# Mutating a minibinder against a head-to-tail connector complex protein

The target, a head-to-tail connector complex protein: MSTAFSKRMQGVGTRLLTKFGSTVSLIRAGSKVWDEVLGEYVWPADEVLPLKAVPVPVNAGLVNGTTIQAGDMIVKADYSVVPKMEDKVQFGGEQWSVVAIEKKMVNDDVVAYFIQVRK

The starting binder, 66 residues long: SNMEERLERLTDVAAEIVKENIKMDEKELKRKTKKLKKAAKKNQKKFEGLSDDEIIDAFLAAILFQ

A model of the two together, with the target as the first chain:
Amino acid sequence: MSTAFSKRMQGVGTRLLTKFGSTVSLIRAGSKVWDEVLGEYVWPADEVLPLKAVPVPVNAGLVNGTTIQAGDMIVKADYSVVPKMEDKVQFGGEQWSVVAIEKKMVNDDVVAYFIQVRK
Amino acid sequence: SNMEERLERLTDVAAEIVKENIKMDEKELKRKTKKLKKAAKKNQKKFEGLSDDEIIDAFLAAILFQ
């Protein structure tokens, strides 16, 4: 059944990323909030989500200088955390902006996210 | 070698599992399977100590998410 196989592949992805992944975080900004004491809007601290993932360089043959630039990375990430275009991805002591998100599907289920990132 | 034969057999097992569970063009699956056999032969040491099921799962991931 497609649902059983999709669950198998999600499990495979999680196990591989757990065993071989790097320390990666997904950084998500909050909305500004009104501070009654200061009488002004303030930005809350970013939400930091641990991400089971492995960053790899983009395939050099795919670099075109526009949509895929030299220095871009692909973050191969677990299905359990849904990335957004406004997120940042942190690894290696640096923050990277999300450029594109590719869902890796088995039938109708997402089994991994490949996140293209750029400094 | 014994490991080489094992990896070729497990690649074929993984390909059959993909065929049974995923609508994938047969020509594309054949191409991916051939590529995977070549890569597995070059990387035999990485599979030492893994069970057949662990190797099959790794091959499924390789076929589906290259």

The site on the target combines a helical face, running from F5 to F20, with strands that carry K104, V106, V111, A112 and F114. In the starting design, binder residues I17 and N21 in helix 1 and I22 in the following loop gather around target F5. From binder helix 3, D57 forms salt bridges with target R8 and R15, L60 and L64 lie against target F5 and M9, and F65 reaches the strands.

All structures and effects on binding described here are computer predictions, not laboratory measurements. Each trial mutates the baseline, meaning the best design so far.

## Trial 1

Q: What does A61I do in binder helix 3?

A: Predicted affinity stays about the same, and the starting design remains the baseline. Alanine only grazes target M9, V12 and L16, while isoleucine rests against V12 and L16. There seems to be room for a larger hydrophobic side chain, but filling it brings no clear benefit.

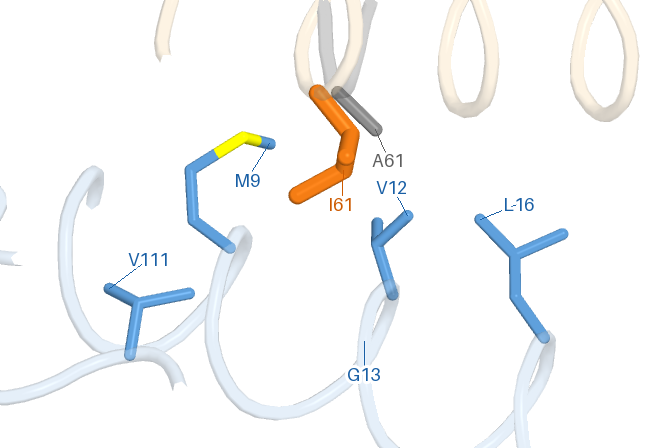
A61I, with the old side chain in gray, the new one in orange, and target M9, V12, G13, L16 and V111 in blue. The close-ups each come from a single predicted structure, whose polar contacts are dashed; the text counts only contacts that most of the models share.

## Trial 2

Q: How does N21L in binder helix 1 fare?

A: It is predicted to bind far more weakly and is dropped. Asparagine lies against target F5, whereas the leucine variant cannot be placed reliably on the target. Leucine would seem a natural partner for an aromatic ring, so the contacts do not explain this. Asparagine's particular shape or hydrogen bonding may support the local structure.

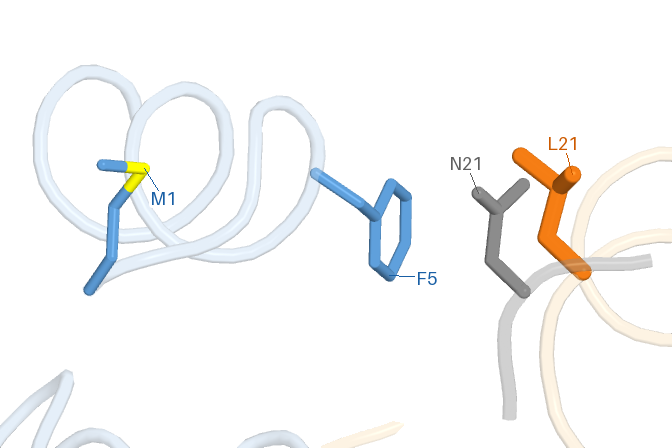
N21L beside target M1 and F5.

## Trial 3

Q: What happens when helix 3 takes both L64P and F65Y?

A: Predicted affinity falls steeply, so the baseline stands. Binder L64 touches target F5 and M9, and F65 touches target M9, K104, V106 and V111; the variant has no dependable bound structure. Proline lacks the backbone NH used in helical hydrogen bonds and may distort the helix, though tyrosine's added hydroxyl could also contribute.

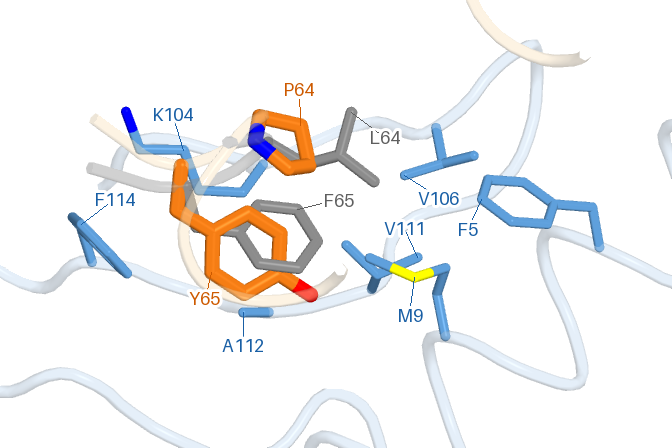
L64P and F65Y near target F5, M9, K104, V106 and V111.

## Trial 4

Q: What is the effect of F65M, at the end of helix 3?

A: The variant is predicted to bind more tightly and becomes the baseline. Methionine keeps the contacts with target M9 and V111, gives up K104 and V106, and reaches G13. Binder L64 also gains target V106. A flexible, unbranched side chain probably fits between the target's helix and strands more easily than a rigid ring.

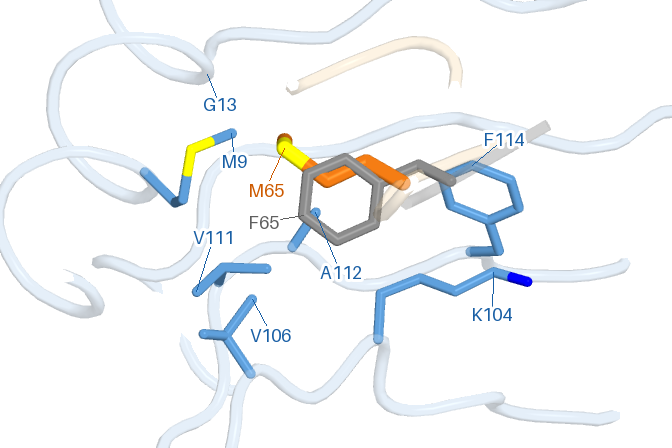
F65M among target M9, G13, K104, V106 and V111.

## Trial 5

Q: What comes of pairing N21V with A61M?

A: Binding is predicted to be much weaker, and neither is kept. Valine still touches target F5, but asparagine's backbone hydrogen bond with target N107 disappears, and binder I17 leaves F5. Binder M61 meets target V12 and L16, and binder A58 gains L16. Disruption around F5 may outweigh these gains, although the two mutations are not separated.

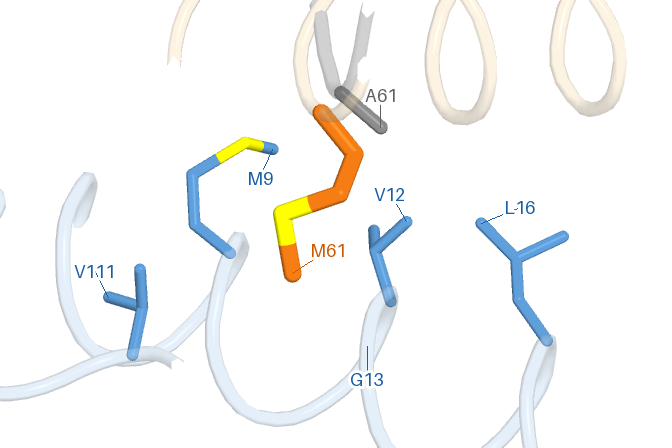
A61M facing target M9, V12 and L16.

## Trial 6

Q: How do L64I and Q66D act at the binder's C-terminal end?

A: Predicted affinity rises, and both enter the baseline. Isoleucine touches target F5, M9 and V106, just as leucine does. The terminal residue trades a hydrogen bond with target K76 for a backbone hydrogen bond with K104, and binder M65 gains target F114. Subtly altered packing or a negative charge near lysine could help, but neither mutation can be credited alone.

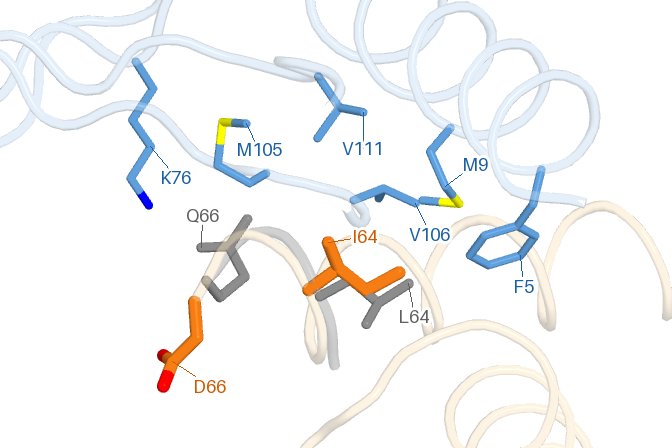
L64I and Q66D with target F5, M9, K76 and V106.

## Trial 7

Q: What follows from A61L together with I64W?

A: The pair is predicted to bind far more weakly and is discarded. In the baseline, A61 skims target M9, V12 and L16, while I64 nestles against target F5, M9 and V106. No reliable placement emerges for the variant. Since position 61 tolerates isoleucine, the bulky tryptophan is the likelier cause, though leucine may share the blame.

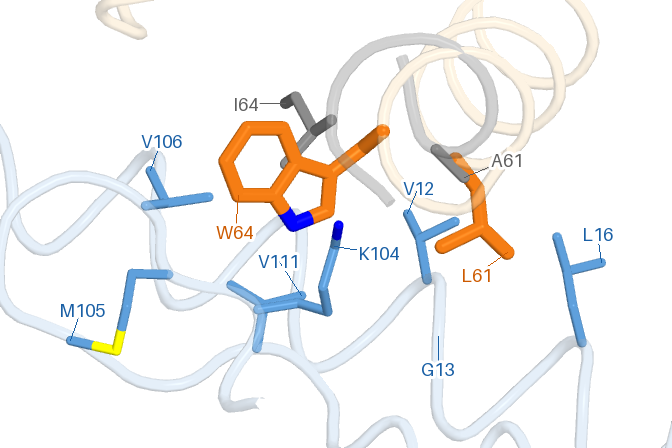
A61L and I64W near target V12, L16, K104 and V106.

## Trial 8

Q: How does N21L behave on the present baseline?

A: Predicted affinity again falls sharply, and asparagine stays. Here binder N21 has both its contact with target F5 and a backbone hydrogen bond with target N107. With leucine, the bound arrangement is uncertain. The same result on two baselines suggests that the problem belongs to the substitution itself.

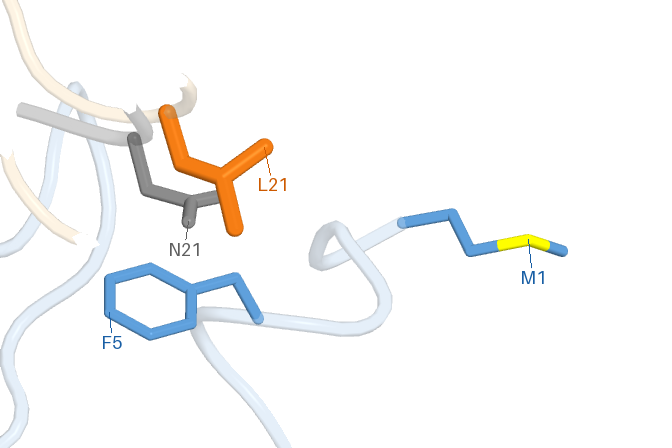
N21L with target M1 and F5 alongside.

## Trial 9

Q: What do the loop mutations I22F and D66S do?

A: They are predicted to weaken binding, so the baseline holds. Binder I22 touches target F5 and V106, but phenylalanine keeps only V106. Serine loses the backbone hydrogen bond with target K104 and hardly reaches it. Binder L60 also loses target F5, and binder I64 loses target V106. The larger ring may displace its neighbours, though the lost charge could matter too.

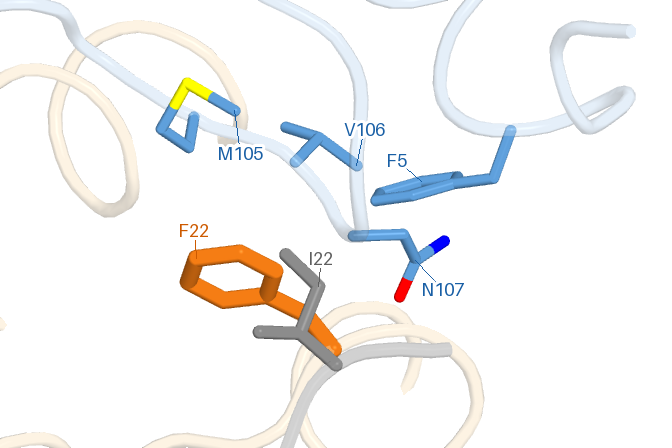
I22F near target F5, M105, V106 and N107.

## Trial 10

Q: What happens with I64G alone?

A: Predicted affinity falls a long way, and isoleucine is retained. Glycine has no side chain to fill the space among target F5, M9 and V106, and it tends to destabilize helices. Binder L60 loses target F5, M65 loses target F114, and D57 loses its salt bridge with target R8. A new bridge from binder E54 to target K19 apparently cannot compensate.

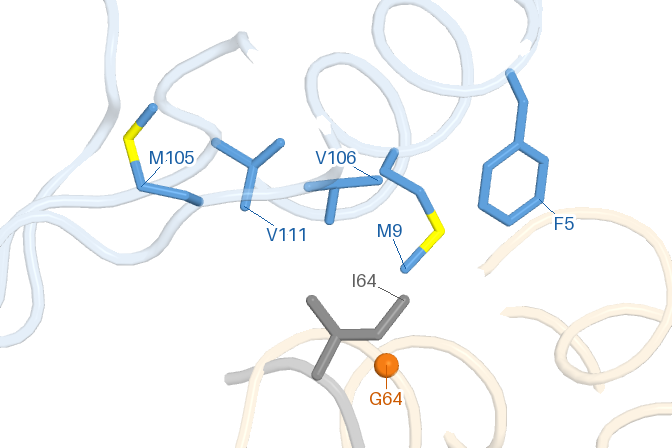
I64G opposite target F5, M9 and V106.

## Trial 11

Q: How does the binder respond to I64Y with M65L?

A: It is predicted to bind more weakly, and both are set aside. Tyrosine keeps target M9 but exchanges F5 and V106 for K104 and M105, hydrogen bonding to the M105 backbone. Leucine keeps target M9 while losing V111 and F114. Binder L60 leaves target F5, and D66 loses its bond with target K104. The new polar contact probably cannot repay the lost hydrophobic packing.

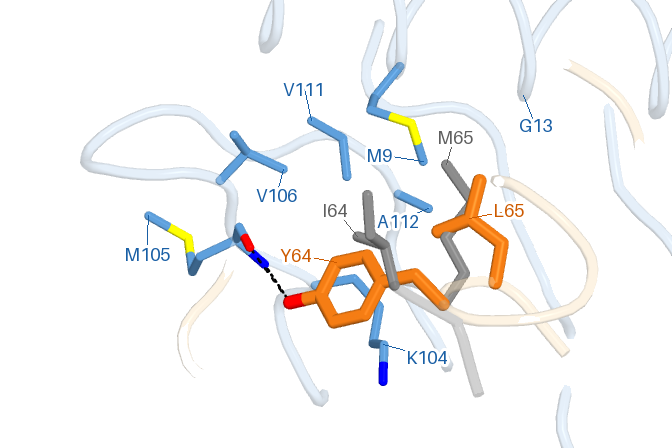
I64Y and M65L with target M9, K104, M105 and V111.

## Trial 12

Q: What results from combining N21L and I64G?

A: Much weaker binding is predicted, leaving the baseline unchanged. Binder N21 and I64 both touch target F5 in the baseline, while the variant yields no trustworthy complex. Each mutation is very costly alone, and nothing suggests that one offsets the other.

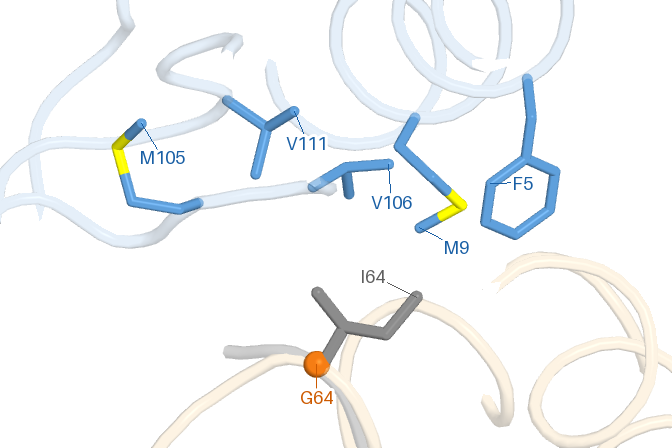
I64G, with the variant overlaid on the baseline's pose, near target F5, M9 and V106.

## Trial 13

Q: What about I17A and N21L, both in helix 1?

A: Predicted affinity drops heavily, and neither is carried forward. Both original residues lean on target F5, and the variant's position on the target is unresolved. Alanine would offer the ring less hydrophobic surface, but N21L alone already causes a large loss, so the cost of I17A is unknown.

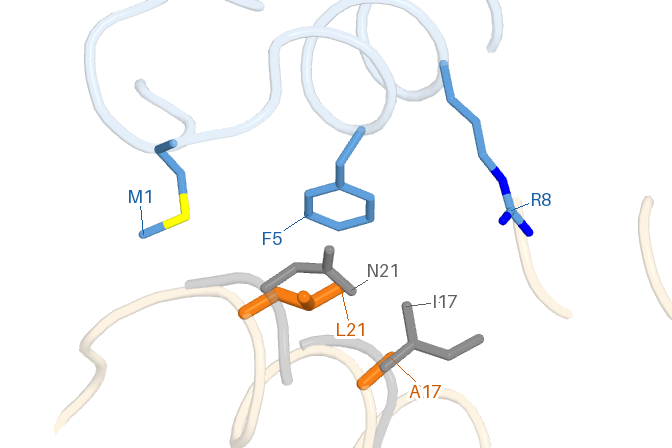
I17A and N21L beside target M1, F5 and R8.

## Trial 14

Q: What do L36Y in helix 2 and A58I in helix 3 change?

A: This variant is predicted to bind more tightly and becomes the baseline. Position 36 has no consistent target contact before or after, whereas isoleucine at 58 reaches target L16, which alanine does not steadily touch. Binder I17, L50 and E54 gain target R8, F20 and K19, respectively. In exchange, binder I22 loses target V106, L60 loses target F5, and D57 loses its bridge with target R8. Wider coverage of the target helix plausibly explains the gain, though L36Y may act through the binder's fold.

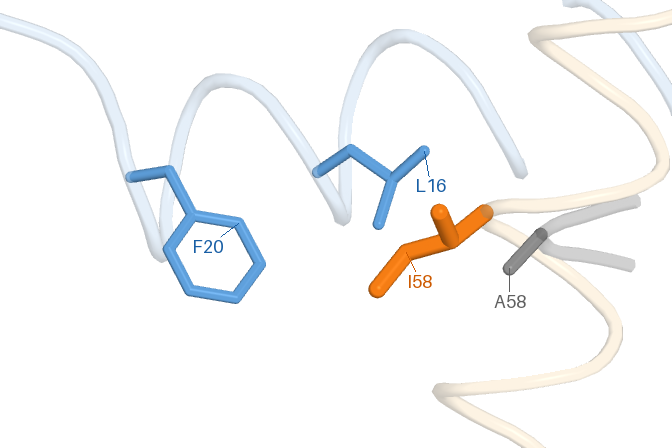
A58I next to target L16 and F20.

## Trial 15

Q: How does N21T fare alongside A61Y?

A: Predicted affinity falls greatly, so both are dropped. Tyrosine spreads across target M9, V12, G13, L16 and V111, well beyond alanine's light touch, and binder D57 regains target R8. Threonine keeps target F5, yet binder I17 loses target F5 and R8, and L50 loses target F20. Either mutation might shift the binder; extra contacts at one position need not improve the whole interface.

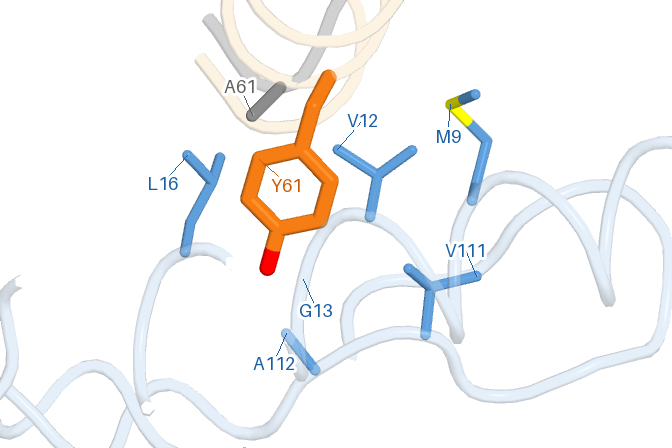
A61Y among target M9, V12, G13, L16 and V111.

## Trial 16

Q: What is the result of N21Y with M65F?

A: The design is predicted to bind far more weakly and is not kept. Tyrosine still meets target F5. Phenylalanine retains target K104 and V111 and adds M9, but loses A112 and the backbone hydrogen bond with K104. Binder I17, L50 and E54 lose target R8, F20 and K19, although D57 regains its bridge with R8. The two rings may alter how the binder sits.

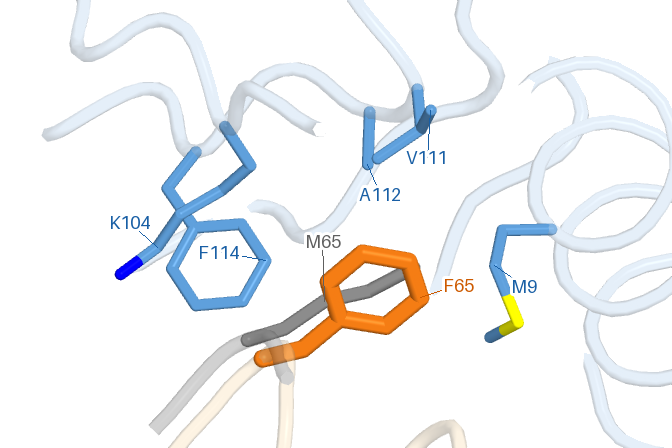
M65F with target M9, K104, V111 and A112.

## Trial 17

Q: What does D66E do at the binder's last residue?

A: Predicted affinity is essentially unchanged, and aspartate stays. Aspartate only brushes target K104 in this baseline, while glutamate makes a backbone hydrogen bond with it. The charge is the same, and one bond at a probably mobile chain end may be worth little.

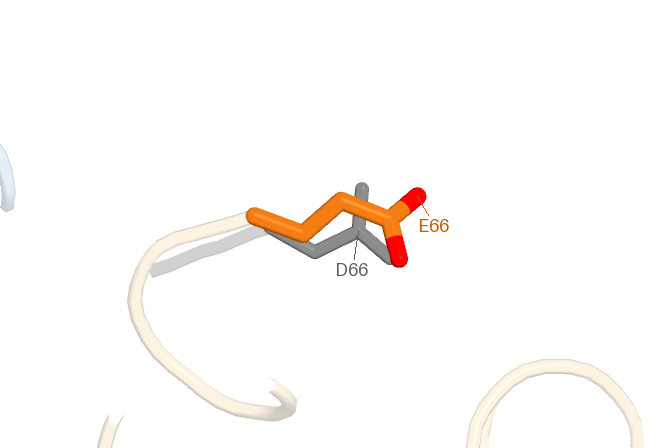
D66E, with no target residue near enough to be shown.

## Trial 18

Q: What happens when Q44P in helix 2 accompanies M65F?

A: Predicted affinity falls, and the baseline is retained. Neither residue at 44 steadily contacts the target, but proline could disturb helix 2. Phenylalanine again gains target M9 at the expense of A112 and the backbone hydrogen bond with K104. This agrees with the preference for methionine in trial 4, without showing each mutation's share.

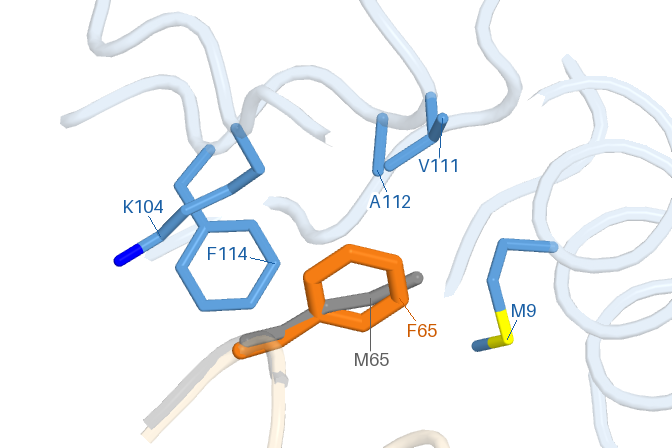
M65F near target M9, K104, V111, A112 and F114.

## Trial 19

Q: How do T11V in helix 1 and D57E in helix 3 perform?

A: The variant is predicted to bind about as tightly as the baseline, which stays. Position 11 has no regular target contact either way. Glutamate preserves the salt bridge with target R15 and the contact with V12 but loses L16, while binder I17 loses target R8. Either acidic side chain seems able to pair with R15.

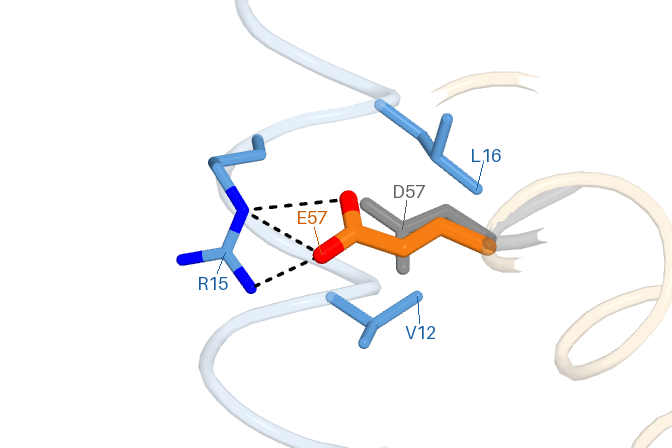
D57E facing target V12, R15 and L16.

## The best design and what the target wants

The best design is the baseline from trial 14. It carries L36Y, A58I, L64I, F65M and Q66D, has a confidently modelled interface, and is predicted to bind far more tightly than the start.

Its sequence: SNMEERLERLTDVAAEIVKENIKMDEKELKRKTKKYKKAAKKNQKKFEGLSDDEIIDIFLAAIIMD

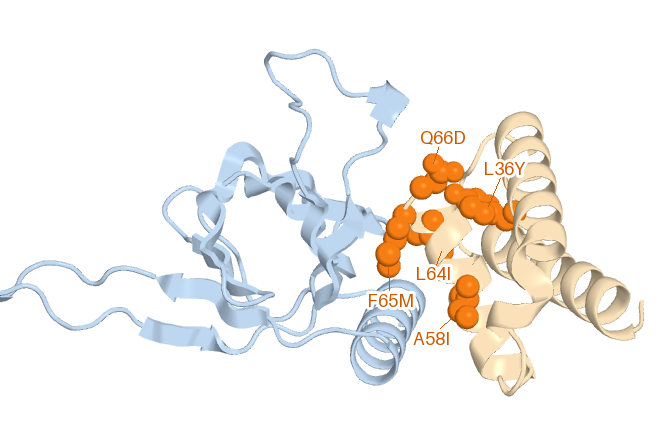
The final complex, with the target in pale blue, the binder in pale orange, and side chains that differ from the start as orange spheres.

The predictions favor a largely aliphatic face on binder helix 3. Isoleucine at 64 covers target F5 and M9, with binder L60 also on M9. Flexible methionine at 65 suits the strand surface at target K104, V111 and A112, and is preferred to phenylalanine. Isoleucine at 58 extends the face to target L16, although its benefit, like that of isoleucine over leucine at 64, is seen only alongside a second mutation.

Around this core, the favored design keeps binder I17, N21 and I22 around target F5, L50 against target F20, and acidic residues at 54 and 57 opposite target K19 and R15. Alanine suffices at binder position 61, and either aspartate or glutamate serves at 66.

The predictions argue against replacing binder N21: every variant that does so fares far worse, though only leucine is tested alone. They also disfavor glycine at 64 and, on the less direct evidence of paired mutations, aromatic rings at 22 or 64 and proline within the binder's helices.